The target is a bacterial polysaccharide deacetylase.

Target sequence: MDFTLKTYQQLLNIFKASGYTFQTFQNFLNDTTPRAIILRHDVDKRPGNALKTAWLEHELGLPASYYFRAVPESWDEAIIRKIAGLGHEIGYHYENLSVCKGDPGRAWEDFQANLAKLRDLAPVTTICMHGSPLSRINNLDLWQTYDYKALGIVGEPYLDVDFTRVFYLTDTGRRWNHAGASIRDRVDSGFDIQVNSTGHLIALALEGRLPDRMMINTHPQRWEGRLGPWMWELVWQNMKNVVKKVLSG

Starting binder: NEEGVLFFLGEYFEDLVDNGGKGYEEILEKIRKELREVYGEKITEQFIKELRPLFEPIAKFLKELEANQ

All structures here are computed, and each change in binding is a prediction model's rating of the interface, not a measurement.

The first variant combines N1D, F47Y, F61M and E66A. The binder's Asn1 is peripheral, Phe47 rests on target Val242, Val243, Val246 and Leu247, Phe61 meets target Leu227, and Glu66 pairs with target Arg226. By the score, the variant ties with the starting design, which remains the running best. Tyr47 keeps the same hydrophobic partners, while Met61 and Ala66 lose steady contact, apparently at little net cost.

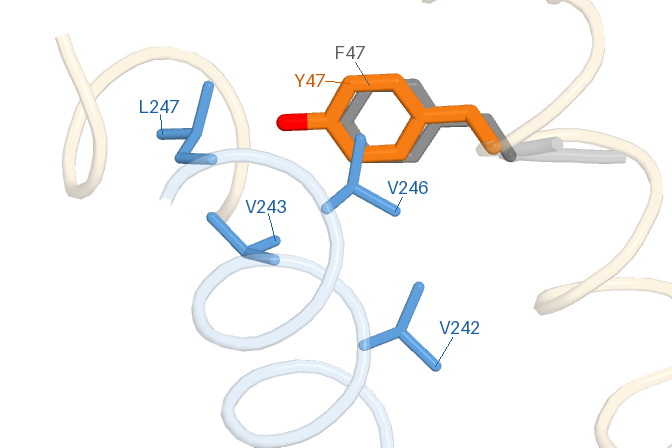
F47Y beside target Val242, Val243, Val246 and Leu247, with the old side chain gray, the new one orange and target residues blue. Dashes in these pictures mark polar contacts in a single prediction; some don't hold up in repeat predictions, and the text doesn't count them.

G4A adds a methyl group where the binder's first helix grazes target Pro133, Leu134 and Ile183. Predicted binding is essentially unchanged. Ala4 settles against target Ile183, a contact perhaps too small to matter.

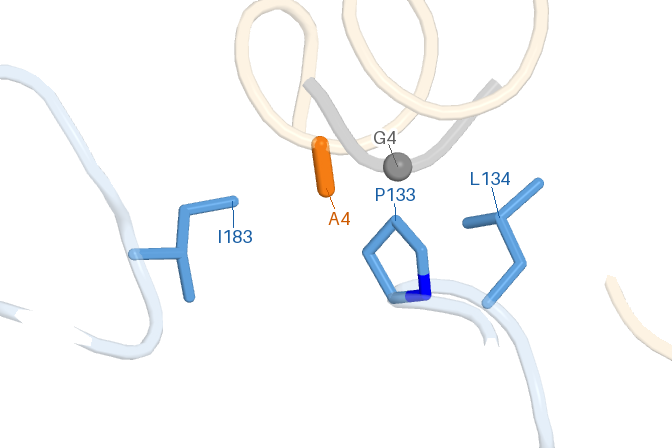
G4A near target Pro133, Leu134 and Ile183.

V17E replaces a valine lying against target Arg226, Leu227 and Trp232. The variant is far superior by the score and becomes the running best. Glu17 forms a salt bridge with target Arg174 and hydrogen bonds to the backbone of Arg226 and Leu227. A carboxylate probably suits this loop because it finds both a countercharge and backbone donors, which valine's side chain cannot use.

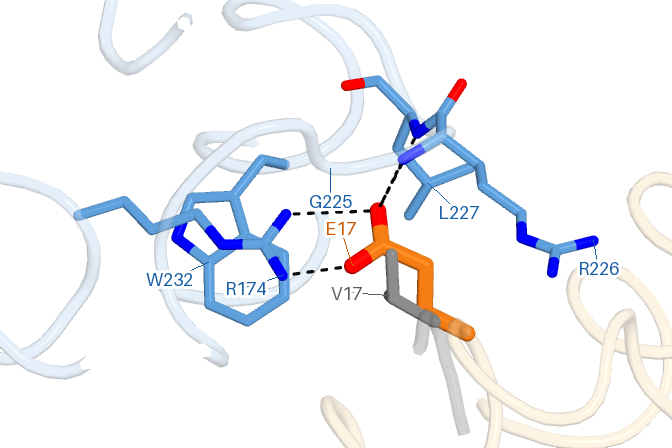
V17E among target Arg174, Arg226, Leu227 and Trp232.

E3L, F7Y, L35F and L65F come together. Binder Glu3 pairs with target Arg186, Phe7 contacts target Pro133 and Thr172, and the two leucines skim target Leu134 and Arg226, respectively. The combination underperforms in silico. Tyr7 reaches target Ala181 and Trp236, and Phe35 meets target Leu134, but these gains may not repay losses that include the Arg186 salt bridge.

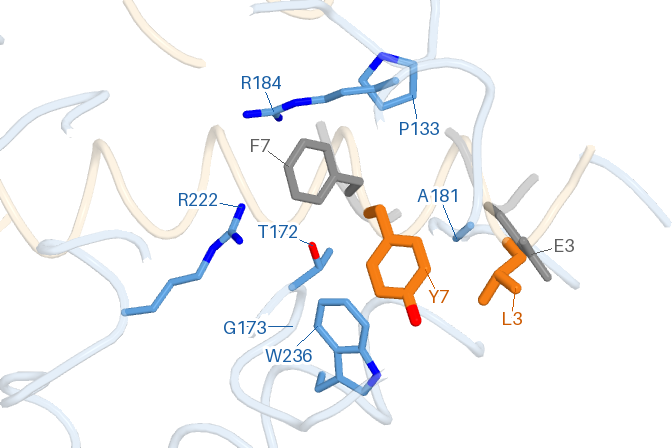
F7Y and E3L near target Pro133, Thr172, Ala181 and Trp236.

In the binder's third helix, L54K changes a leucine seated on target Asn238 and Met239. The result is far inferior by the score. Lys54 trades target Met239 for Val242, and binder Ile58 leaves target Met231. A charge is probably costly against this largely hydrophobic helix.

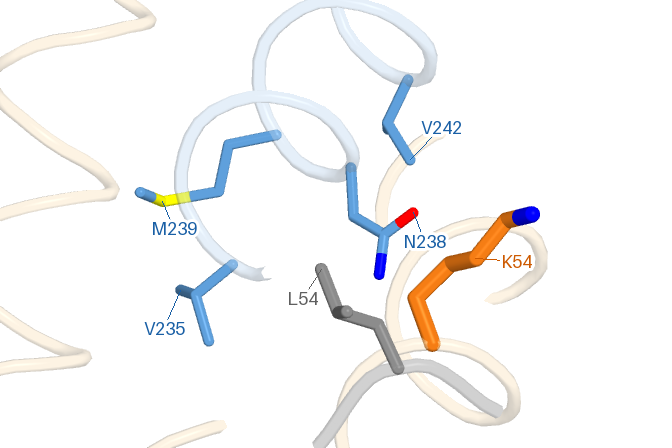
L54K against target Val235, Asn238, Met239 and Val242.

E3D shortens the binder glutamate that pairs with target Arg186. This variant runs level with the running best and is not kept. Asp3 loses the salt bridge and only brushes target Gly180, suggesting that the pair is dispensable.

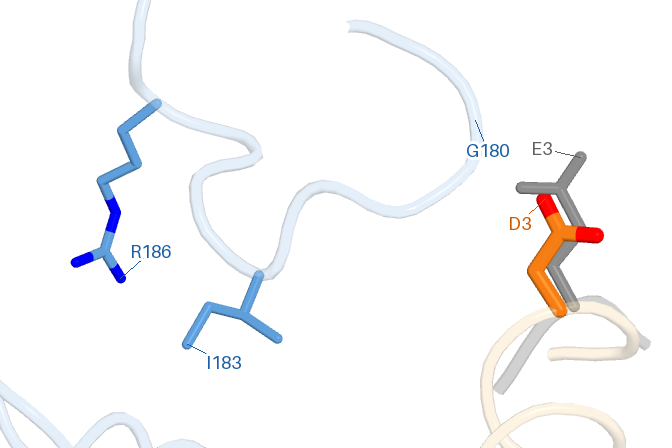
E3D near target Gly180, Ile183 and Arg186.

L6P replaces a first-helix leucine nestled among target Trp236, Met239 and Lys240. It underperforms severely in silico, and the binder can no longer be placed reliably. Proline likely disturbs the helix while also removing a hydrophobic anchor.

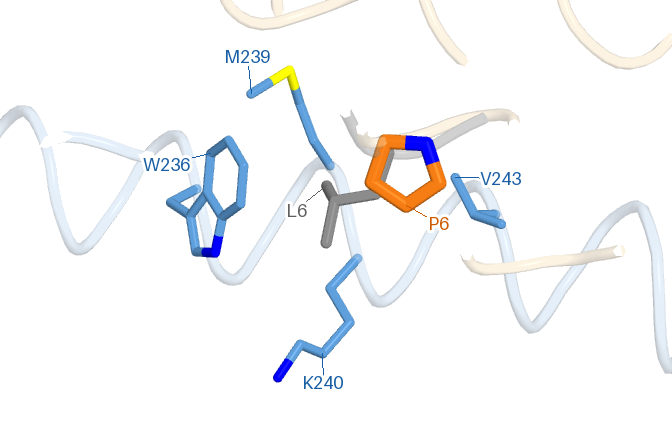
L6P laid onto the earlier design's pose, beside target Trp236, Met239 and Lys240.

F61H puts a more polar ring where phenylalanine touches target Leu227 and Met231. The score scarcely moves, so Phe61 stays. His61 retains only target Met231, which suggests that this position's contact with Leu227 contributes little.

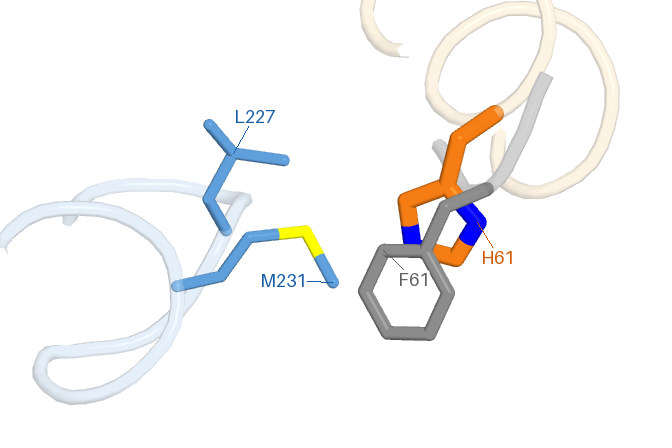
F61H beside target Leu227 and Met231.

The next variant carries D15E, E17V, D18E and L54F. Binder Asp15, Glu17 and Asp18 pair with target Lys45, Arg174 and Arg46, respectively, while Leu54 sits on target Asn238 and Met239. By the score it is far inferior, and its placement is uncertain. Undoing Glu17 plausibly contributes, although the other replacements may share the blame.

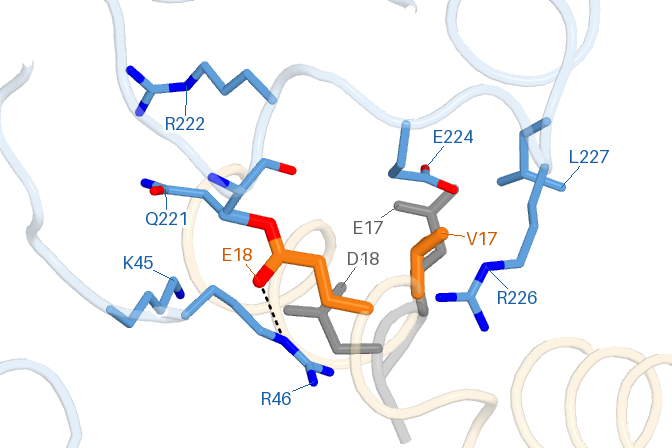
E17V and D18E near target Lys45, Arg46, Arg226 and Leu227.

G4A returns alongside F7E. Binder Gly4 lies at the fringe of target Pro133 and Leu134, and Phe7 rests on target Pro133 and Thr172. The pair outperforms the running best in silico, and both replacements are carried forward. Ala4 meets target Pro133, while Glu7 keeps the ring's partners and adds a hydrogen bond to target Ser182. Since G4A alone was neutral earlier, Glu7 is the likelier contributor, though it is not tested alone.

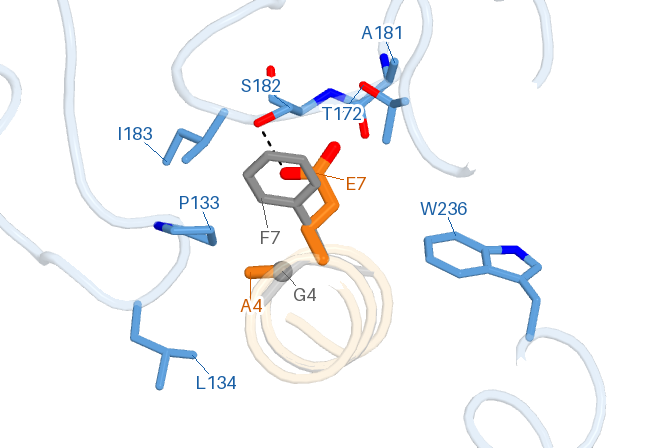
F7E and G4A among target Pro133, Thr172 and Ser182.

A4S, E11K, L51W and E66D follow. Binder Ala4 touches target Pro133, Glu11 engages target Lys45, Pro133 and Arg184, Leu51 meets target Val242, and Glu66 pairs with target Arg226. This set underperforms by a wide margin in silico. Ser4 and Asp66 keep their partners, but Lys11 loses the Arg184 salt bridge and Trp51 shifts to target Met239. Both charge repulsion and excess bulk are plausible causes.

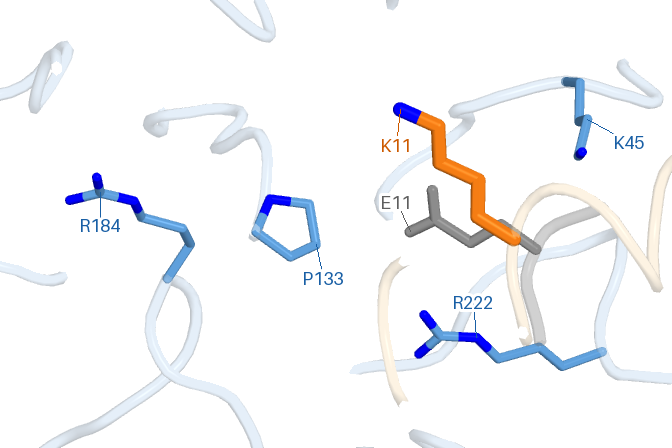
E11K near target Lys45, Pro133, Arg184 and Arg222.

F8Y and L51W enlarge two binder residues, the first lying on target Pro133 and Leu134, the second on target Val242. The variant proves far inferior by the score, with no dependable binding geometry. Tryptophan at position 51 is again suspect, but the added hydroxyl at position 8 could also be unwelcome.

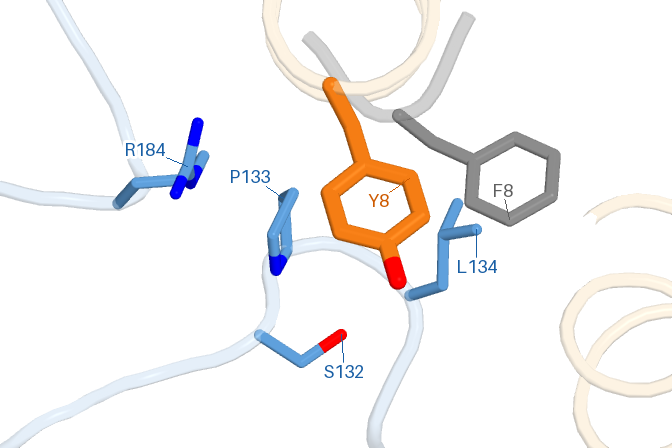
F8Y beside target Ser132, Pro133, Leu134 and Arg184.

Another variant joins V5A, F13W, E37K and V38I. Binder Val5 touches target Val243, Phe13 fits among target Leu227, Trp232, Val235 and Met239, and positions 37 and 38 skirt target Arg136. In silico, it greatly underperforms. Ile38 now rests on target Leu134, but Trp13 loses target Leu227 and other contacts loosen. The larger ring may fit poorly, though its effect is not isolated.

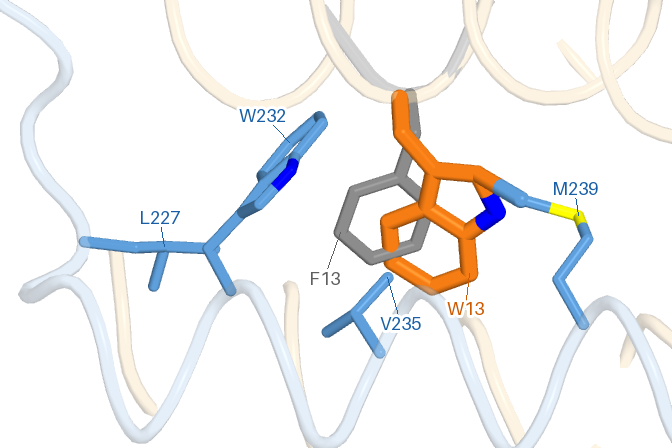
F13W among target Leu227, Trp232, Val235 and Met239.

L35F, now alone, enlarges a second-helix residue that just reaches target Leu134. It is inferior by the score. Phe35 makes fuller contact with that leucine while binder Glu11 loses target Pro133, so the ring may shift how this loop is seated.

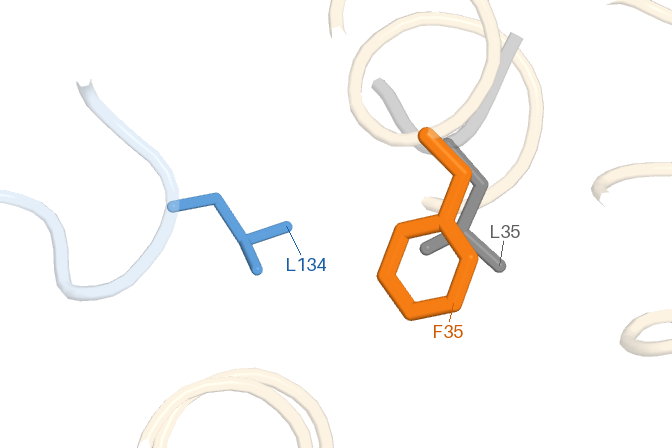
L35F beside target Leu134.

V5A, E11D, G20N and K22R are made together. Binder Val5 contacts target Val243, Glu11 pairs with target Arg184, Gly20 grazes target Arg226, and Lys22 has no regular partner. Superior by the score, this variant becomes the running best. Asp11 bridges to both Arg184 and Arg222 of the target, and Asn20 hydrogen bonds to target Arg226. These polar gains are the likeliest explanation, since Ala5 keeps the same partner and Arg22 finds none.

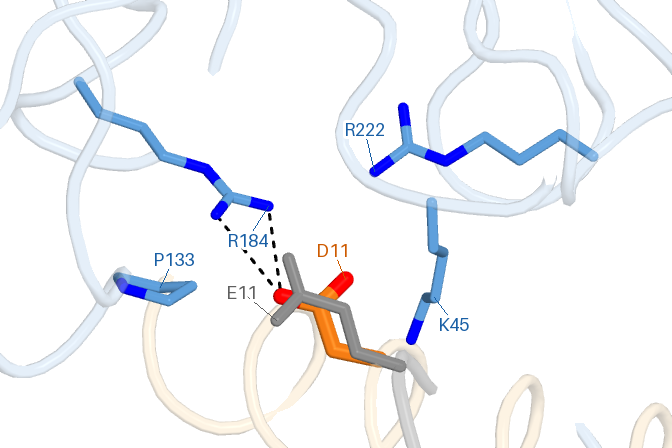
E11D among target Lys45, Pro133, Arg184 and Arg222.

L9F and N20W introduce aromatic rings. Binder Leu9 lightly touches target Met239 and Val243, while Asn20 holds its hydrogen bond to target Arg226. The pair underperforms in silico. Phe9 leans on target Val243 and Trp20 on target Arg226, but the hydrogen bond disappears and binder Phe55 leaves target Met239. The added bulk seems a poor exchange.

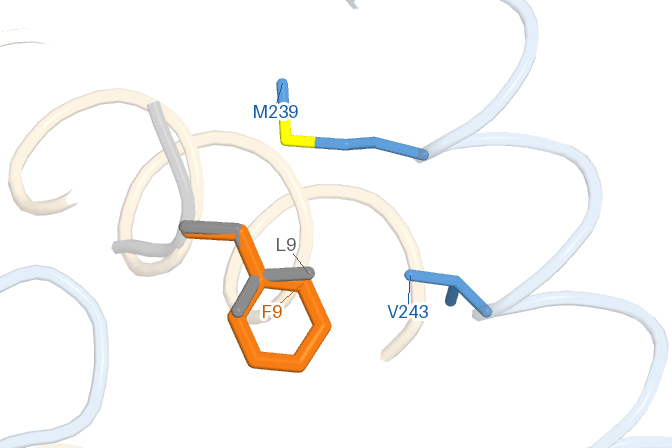
L9F beside target Met239 and Val243.

A4P and E7N alter the first helix, where Ala4 makes only glancing contacts and Glu7 now engages target Ser182 and Arg184. The variant is far inferior by the score and cannot be positioned with confidence. Helix disruption by proline, loss of the negative charge, or both could be responsible.

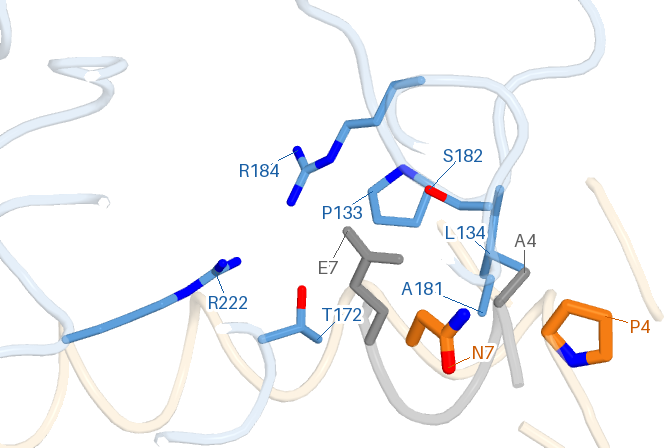
E7N and A4P laid onto the earlier design's pose, near target Pro133, Ser182 and Arg184.

N20D, E37Q, I43T and I58F are combined. Binder Asn20 bonds to target Arg226, Ile58 rests on target Val235, and Glu37 and Ile43 are marginal to the interface. In silico, the running best outperforms this variant. Asp20 gains a salt bridge to target Arg226 and Phe58 spreads over target Met231, Leu234 and Val235, while binder Phe55 loses target Met239. These contacts do not clearly explain the decline.

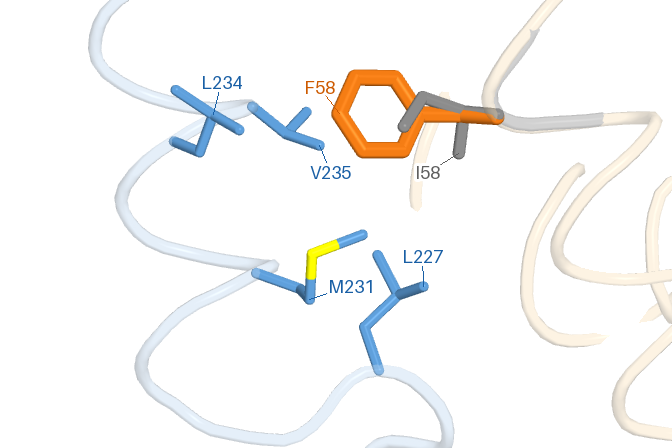
I58F near target Leu227, Met231, Leu234 and Val235.

The overall best design carries G4A, V5A, F7E, E11D, V17E, G20N and K22R. It is far superior to the start by the score, and its interface is predicted with confidence.

Final binder: NEEAALEFLGDYFEDLEDNNGRGYEEILEKIRKELREVYGEKITEQFIKELRPLFEPIAKFLKELEANQ

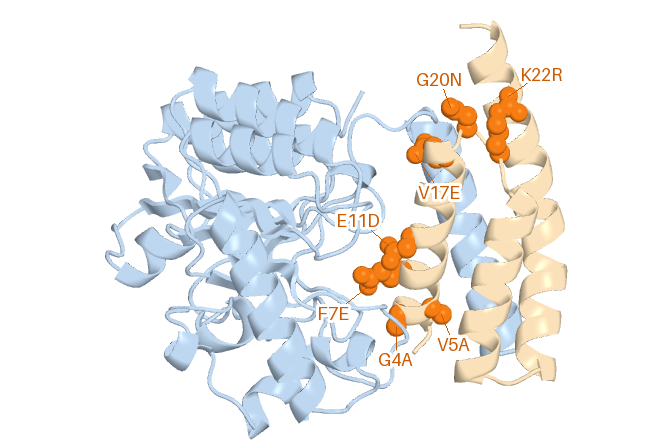
The whole final complex, with the target pale blue, the binder pale orange and side chains that differ from the start as orange spheres.

The predictions favor a binder that offers acidic side chains to the target's basic loops. The clearest case is Glu17, which engages target Arg174 and the backbone of Arg226 and Leu227. Binder Glu7, Asp11, Glu14, Asp15 and Asp18 extend this acidic strip across target Arg184, Arg222, Lys45 and Arg46, and binder Asn20 adds a neutral hydrogen bond.

Against the target's hydrophobic stretch from Leu227 to Leu247, the predictions favor keeping the binder's aliphatic Leu6, Leu51, Leu54 and Ile58 and aromatic Phe13, Phe47 and Phe55. Binder Phe8 covers target Pro133 and Leu134, while positions 3 and 61 tolerate some change.

They disfavor proline in the first helix, lysine at position 54 and phenylalanine at 35. Combined variants also cast doubt on a positive charge at 11 and tryptophan at 13 or 51. On this target, well-placed polar groups appear to improve predicted binding more readily than larger rings.